# Fitting a Minibinder to a Helix-Turn-Helix Protein

The surface covered by the binder is mostly helical, with exposed hydrophobic side chains set among charged and polar ones. It belongs to a sigma factor-like helix-turn-helix DNA-binding protein from Actinomycetes, and the 93-residue binder meets it with its first and third helices.

Target sequence: MEAHHDSNPLDRVHINDVLERLSTPHREVLTLRAWGLNEEEMAETLHLPVGTVRSRLHRARRCFQEAWYPSAA

Starting binder: EEEEEEEEEEKIKKKIDYLLFFIIITINAFKHLLSKEEIKKMEEKYEKALERFKTASPKDKKQVLILAKAILNALKNLIIKKLKKRSKKKKKQ

Predicted complex (target, then binder):
Amino acid sequence: MEAHHDSNPLDRVHINDVLERLSTPHREVLTLRAWGLNEEEMAETLHLPVGTVRSRLHRARRCFQEAWYPSAA
Amino acid sequence: EEEEEEEEEEKIKKKIDYLLFFIIITINAFKHLLSKEEIKKMEEKYEKALERFKTASPKDKKQVLILAKAILNALKNLIIKKLKKRSKKKKKQ
Repeated sequence: MEAHHDSNPLDRVHINDVLERLSTPHREVLTLRAWGLNEEEMAETLHLPVGTVRSRLHRARRCFQEAWYPSAA
Repeated sequence: EEEEEEEEEEKIKKKIDYLLFFIIITINAFKHLLSKEEIKKMEEKYEKALERFKTASPKDKKQVLILAKAILNALKNLIIKKLKKRSKKKKKQ
């Protein structure tokens, strides 16, 4: 089941807010992935090893989720 | 036939809306690479596409979809060029 509520206009404002709070490397990889680039294309565009792209995507998704659903006090 | 046209129109409307949102998030995600002039130009294209969408006949809405895709692709290409230029600068000694 999808966890996002993408039809809500407030969700769109929140997405932008969360992205702006992420580090620049994390924001970049999430946005490039949303464009539909695969990991090899991202690696070429960013001039990074593919393994670095994979680990960065993993961490970026975690950071996005944590910012979207802040559960820790 | 009338039902098919309504489904097609609604599908096109949803796609245009999604693309316009994607343009906005892409601008915001990469604004550190874009000049104020580049941002203004992309926003002007966005506003023109939105206005055409509001006034277009159902037949012309397919042309608005093509325009929204073109705007996003131009933005993506600009950003890719800037990212590659940034990487080249990092190798400078």

Every structure and every effect on binding described here comes from computation rather than experiment. Each trial makes replacements in the parent, the best design so far, which is kept unless a variant improves on it.

## Trial 1: Thr26→Ser + Glu37→Ala

In helix 1 of the binder, Thr26 hydrogen-bonds to the target's Trp35 and rests against it. Glu37, in helix 2, has no lasting target contact. The predicted verdict is stabilizing for binding, and the variant becomes the parent.

Serine keeps the hydroxyl and both interactions, while Ala37 stays off the interface. The contacts do not explain the gain.

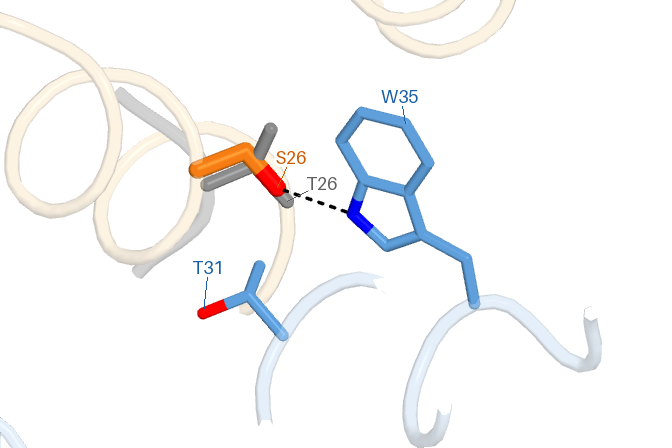
Thr26→Ser near the target's Thr31 and Trp35, with the old side chain gray, the new one orange and target residues blue. Each close-up shows one of several predicted models, with close polar atoms joined by dashes; a bond that most other predictions lack is treated as absent in the text.

## Trial 2: Asn28→Lys + Lys76→Glu

Asn28 hydrogen-bonds to the target's Asn16, and Lys76, in helix 3, lies against the target's Trp35. Predicted binding goes down.

Lys28 only grazes the target's Asn16 and Glu20, while Glu76 still meets the tryptophan. The charge reversal may contribute, since an aromatic face generally prefers a cation to a carboxylate, but neither replacement is tested alone.

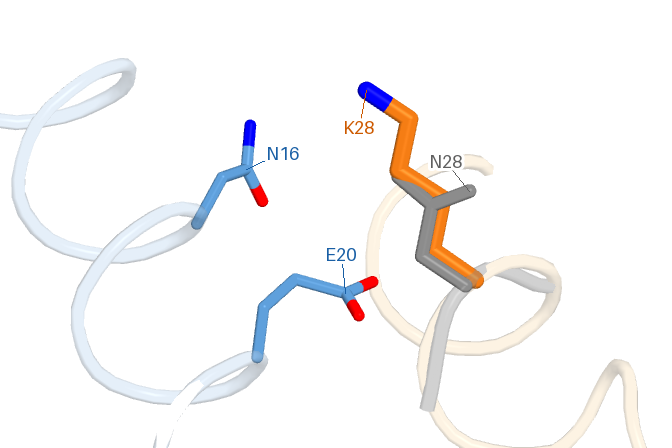
Asn28→Lys near the target's Asn16 and Glu20.

## Trial 3: Ala29→Ser + Lys76→Ala + Leu83→Thr

Ala29 nestles against the target's Arg27 and Thr31, with a backbone hydrogen bond to the arginine. Lys76 touches the target's Trp35, and Leu83 its Leu32, Thr45 and Leu46. Benchmarked against the parent, the variant ranks far lower for predicted binding.

The binder sits differently, and although Ala76 reaches the tryptophan, Ser29 and Thr83 lose steady contact. Hydroxyl groups probably suit these two packing sites poorly.

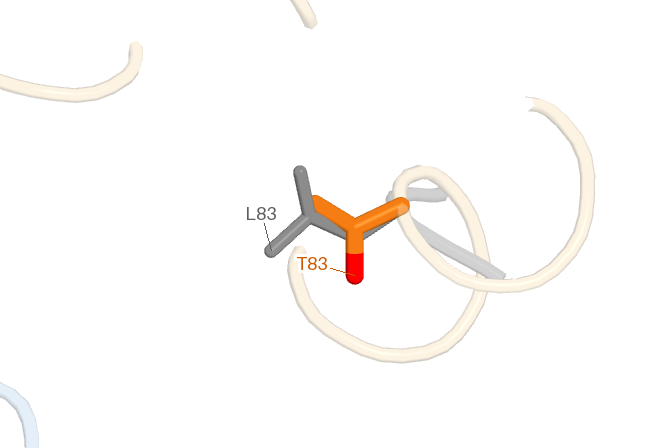
Leu83→Thr, with the old binder overlaid on the new pose and no target residue near enough to draw.

## Trial 4: Asn28→Tyr + Phe30→Met

Asn28 bonds to the target's Asn16, while Phe30 spans its Glu28, Thr31, Leu32 and Trp35. Of parent and variant, neither is predicted to be the clearly better binder.

Tyr28 trades the hydrogen bond for packing, and Met30 keeps all its partners except the tryptophan. Binder residues Ile25 and Ala29 lose packing, while Lys31 gains a salt bridge to the target's Glu20. Long, nonpolar methionine appears to be a workable substitute for the ring.

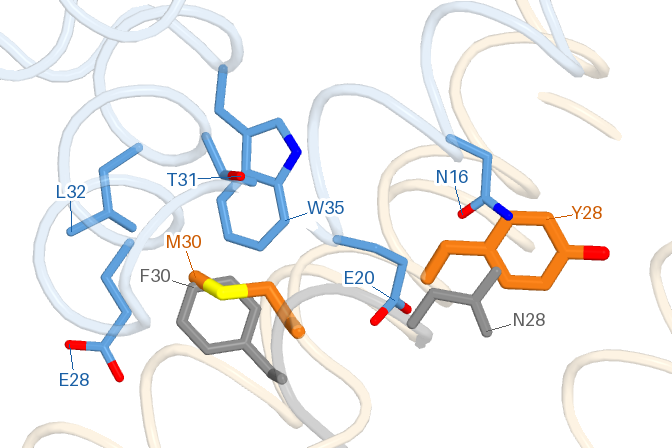
Phe30→Met and Asn28→Tyr with the target's Asn16, Glu28, Thr31, Leu32 and Trp35.

## Trial 5: Phe22→Leu + Ser87→Ala

Phe22 covers the target's Ala34 and Trp35, and Ser87 touches its His47. Modelled engagement of the target intensifies, and both replacements carry forward.

Leu22 keeps only Ala34, and Ala87 stays against the histidine. The binder's Ser26 and Phe30 stop packing on the tryptophan, and Ala29 loses its backbone bond. These losses cannot explain the gain, though alanine's greater helix propensity may help.

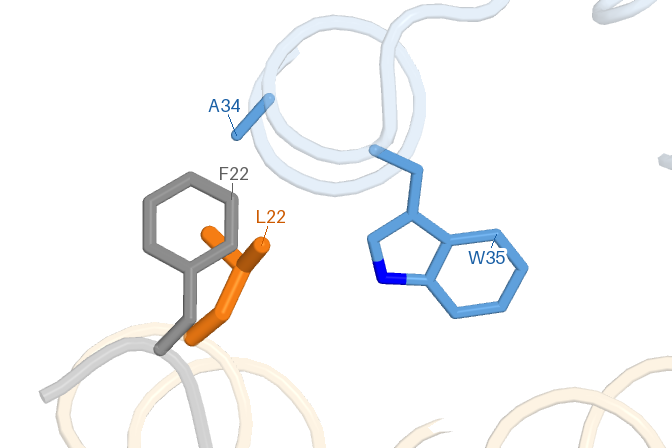
Phe22→Leu beside the target's Ala34 and Trp35.

## Trial 6: Lys14→Met + Ile25→Leu

Lys14 has no persistent target partner, while Ile25 leans on the target's Leu19. The computed verdict is neutral for binding.

Met14 remains uninvolved. Leu25 keeps that leucine and adds the target's Thr31, suggesting that either hydrophobic isomer fits.

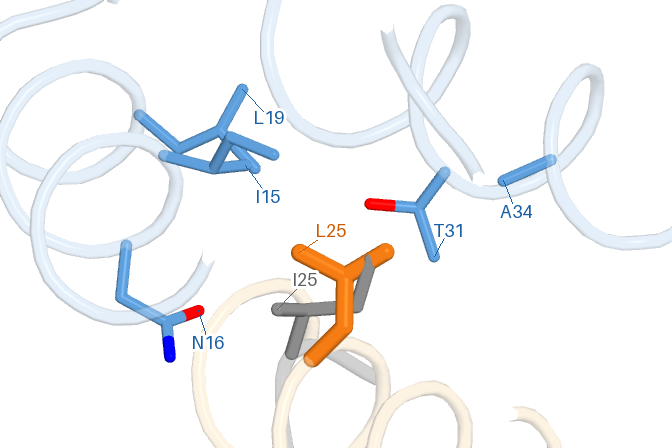
Ile25→Leu near the target's Ile15, Leu19 and Thr31.

## Trial 7: Leu22→Val + Phe30→Ile

Leu22 rests on the target's Ala34, and Phe30 on its Glu28, Thr31 and Leu32. Predicted binding goes down sharply.

The binder shifts, leaving Val22 brushing the target's Trp35 and Ile30 holding only Thr31. New contacts elsewhere do not compensate. Both new side chains are shorter and β-branched, so hydrophobicity without the reach or shape is probably insufficient.

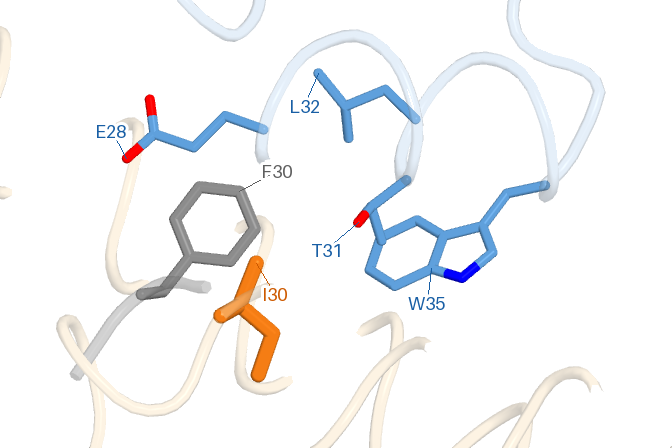
Phe30→Ile with the target's Glu28, Thr31, Leu32 and Trp35.

## Trial 8: Ile79→Val + Arg86→Ser

Ile79 abuts the target's Trp35, and Arg86 forms a salt bridge with its Glu28. Set against the parent, the variant ranks lower for predicted binding.

Ser86 loses the bridge. Val79 still meets the tryptophan, which loses the binder's Ile80 and regains Phe30. Altered packing around this ring could be responsible, though the two effects are not separated.

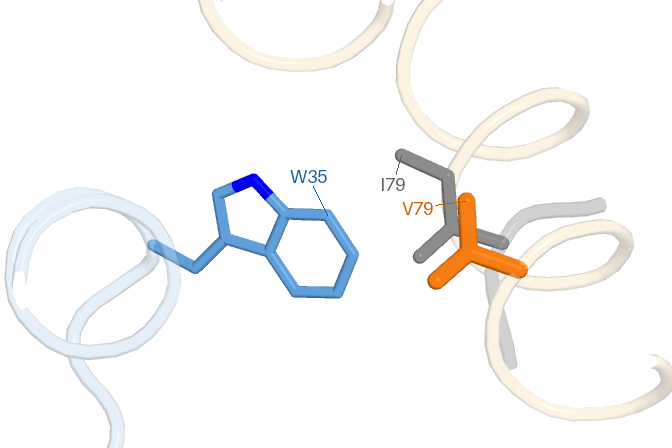
Ile79→Val beside the target's Trp35.

## Trial 9: Ala29→Gly + Leu83→Glu

Ala29 contacts the target's Arg27 and Thr31, and Leu83 its Thr45 and Leu46. Of the two designs, the parent is predicted to be by far the better binder.

Gly29 makes only glancing contacts, and Glu83 lies close to the target's Glu28. Charge repulsion, lost nonpolar packing and glycine's weakening of the helix are all plausible causes.

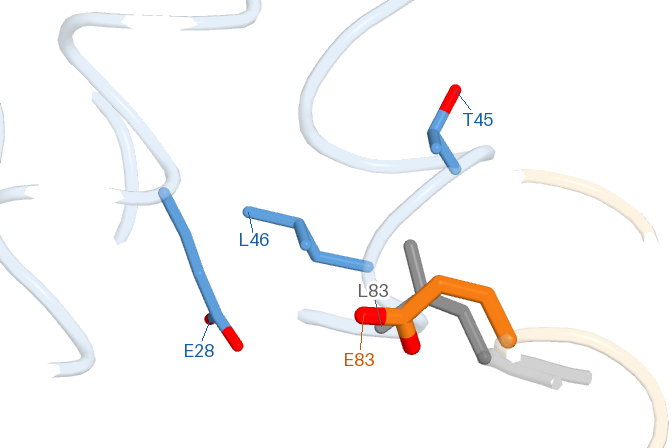
Leu83→Glu near the target's Glu28, Thr45 and Leu46.

## Trial 10: Tyr18→Asn + Arg86→Tyr

Tyr18 lies along the target's Arg12, and Arg86 pairs with its Glu28. Modelled engagement persists about unchanged.

Asn18 hydrogen-bonds to the arginine, while Tyr86 finds no steady partner. Unless the new bond offsets its loss, the salt bridge is dispensable, which points toward position 79 in trial 8.

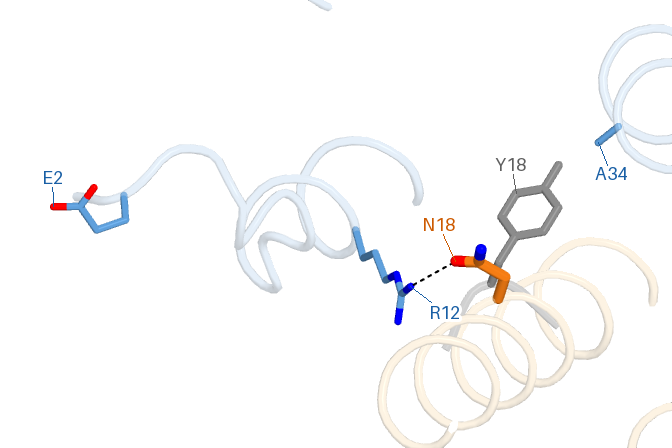
Tyr18→Asn with the target's Glu2, Arg12 and Ala34.

## Trial 11: Tyr18→Phe + Lys84→Arg

Tyr18 touches the target's Arg12, and Lys84 its His47. The change is predicted to be neutral for binding.

Phe18 meets the target's His4 instead, and Arg84 only skims His47. Neither original contact appears essential.

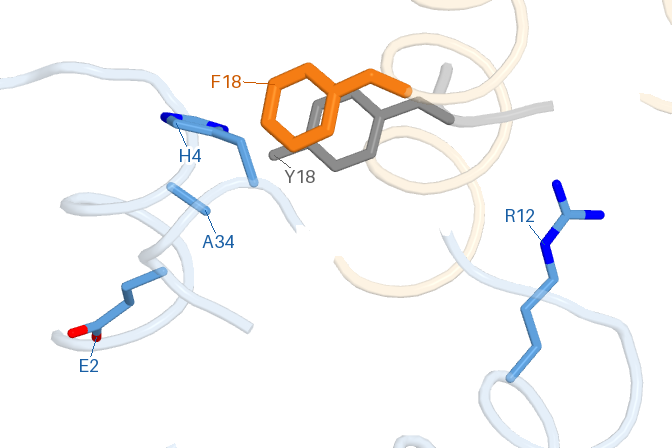
Tyr18→Phe near the target's His4 and Arg12.

## Trial 12: Ala29→Glu + Lys76→Arg + Leu83→Val

Ala29 sits against the target's Arg27 and Thr31, Lys76 against its Trp35, and Leu83 against its Thr45 and Leu46. Predicted binding drops steeply.

The complex cannot be modelled reliably, so the new contacts are unknown. Glutamate may be too large and charged for the alanine's site, and valine too short to stand in for leucine.

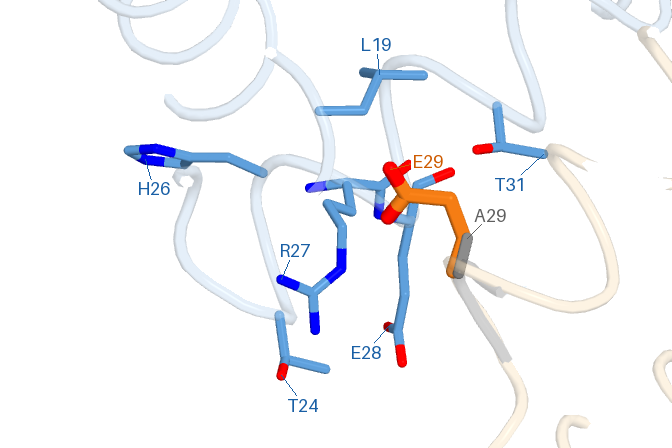
Ala29→Glu overlaid on the parent's pose, near the target's Thr24, Arg27, Glu28 and Thr31.

## Trial 13: Leu22→Gln + Asn28→Gln + Phe30→Ala

Leu22 meets the target's Ala34, Asn28 its Asn16, and Phe30 its Glu28, Thr31 and Leu32. Compared with the parent, the variant ranks far lower for predicted binding.

The binder shifts. Gln22 hardly reaches its partner, Gln28 packs without the hydrogen bond, and Ala30 loses steady contact. As in trial 7, positions 22 and 30 change together, and reduced hydrophobic coverage is the likely cost.

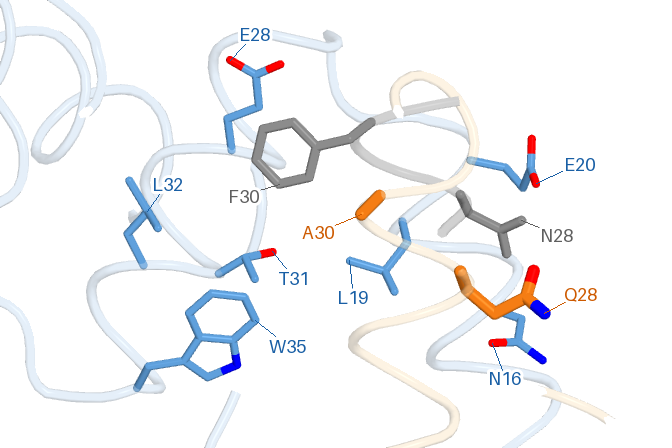
Asn28→Gln and Phe30→Ala with the target's Asn16, Glu28, Thr31 and Leu32.

## Trial 14: Ile80→Met + Lys84→Arg + Ala87→Pro

Ile80 touches the target's Trp35, while Lys84 and Ala87 lie against its His47. Between the two designs, the predicted advantage lies heavily with the parent.

Met80 adds the target's Thr45, but Arg84 only brushes the histidine and Pro87 leaves it. The binder's Leu83 also loses the target's Leu46. Because Arg84 is tolerated in trial 11, the main suspect is proline, which lacks the backbone NH that a helix needs.

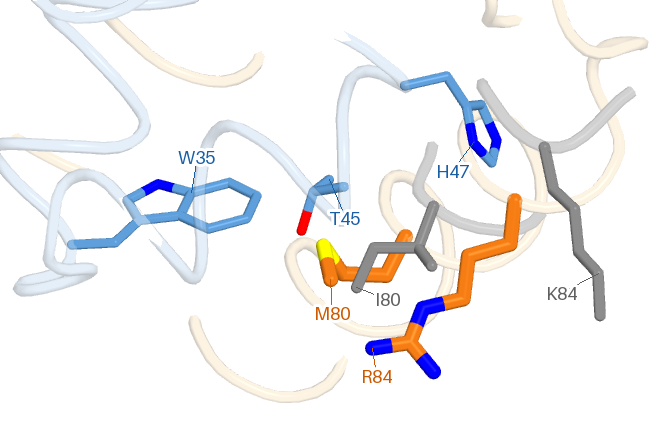
Ile80→Met and Lys84→Arg near the target's Trp35, Thr45 and His47.

## Trial 15: Tyr18→Gly + Ile24→Lys + Ile80→Arg

Tyr18 contacts the target's Arg12 and Ile80 its Trp35, while Ile24 has no regular target partner. Modelled engagement strengthens, and the variant becomes the parent.

Gly18 and Lys24 just graze the target's Arg12 and Asn16, respectively. Arg80 packs against and hydrogen-bonds to the target's Thr45, and the binder's Leu22 now reaches Trp35. A long side chain with a polar tip may suit position 80, but the credit belongs to the three replacements together.

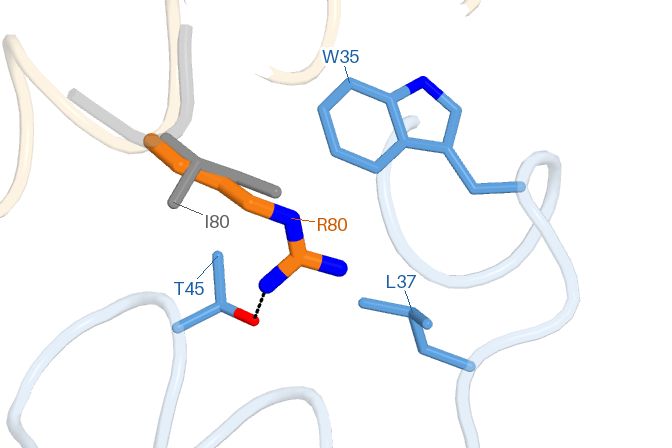
Ile80→Arg with the target's Trp35, Leu37 and Thr45.

## Trial 16: Lys14→Ser + Glu44→Ser

Neither Lys14 nor Glu44, in helix 2, holds a steady target contact. The predicted verdict is neutral for binding.

Both serines also stay off the interface, which probably explains the indifference.

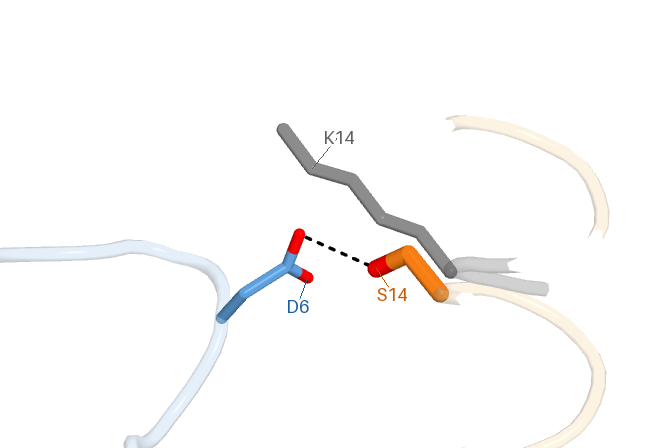
Lys14→Ser near the target's Asp6.

## The resulting design

The best design is the variant from trial 15, carrying Tyr18→Gly + Phe22→Leu + Ile24→Lys + Thr26→Ser + Glu37→Ala + Ile80→Arg + Ser87→Ala. It is predicted to bind far better than the starting design, and its interface is modelled with confidence.

Final binder: EEEEEEEEEEKIKKKIDGLLFLIKISINAFKHLLSKAEIKKMEEKYEKALERFKTASPKDKKQVLILAKAILNALKNLIRKKLKKRAKKKKKQ

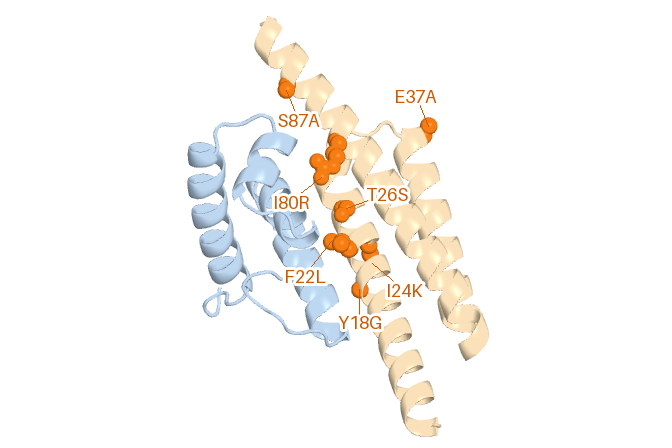
The final complex, with the target pale blue, the binder pale orange and side chains that differ from the start as orange spheres.

## What the target wants from a binder

The predictions favor nonpolar packing at three binder positions: a small alanine at 29 against the target's Thr31, phenylalanine or methionine at 30 over its Glu28, Thr31 and Leu32, and leucine at 83 against its Thr45 and Leu46. Around the target's Trp35, the favored design places Leu22, Lys76, Ile79 and a hydrogen-bonding Ser26. Its Arg80 bonds to the target's Thr45, and Ala87 lies against His47.

The binder's Asp17 and Phe21 engage the target's Arg12, and His32 bonds to its Glu28, but these positions go untested. Binder positions 14, 18 and 44 appear tolerant, and 25 accepts isoleucine or leucine.

The predictions argue against shortening the side chains at 22, 30, 79 or 83, placing polar residues at 22, 29 or 83, and putting glycine at 29 or proline at 87. An acid near the target's Glu28 looks especially unsuitable. Because replacements come in groups, each of these preferences remains an inference.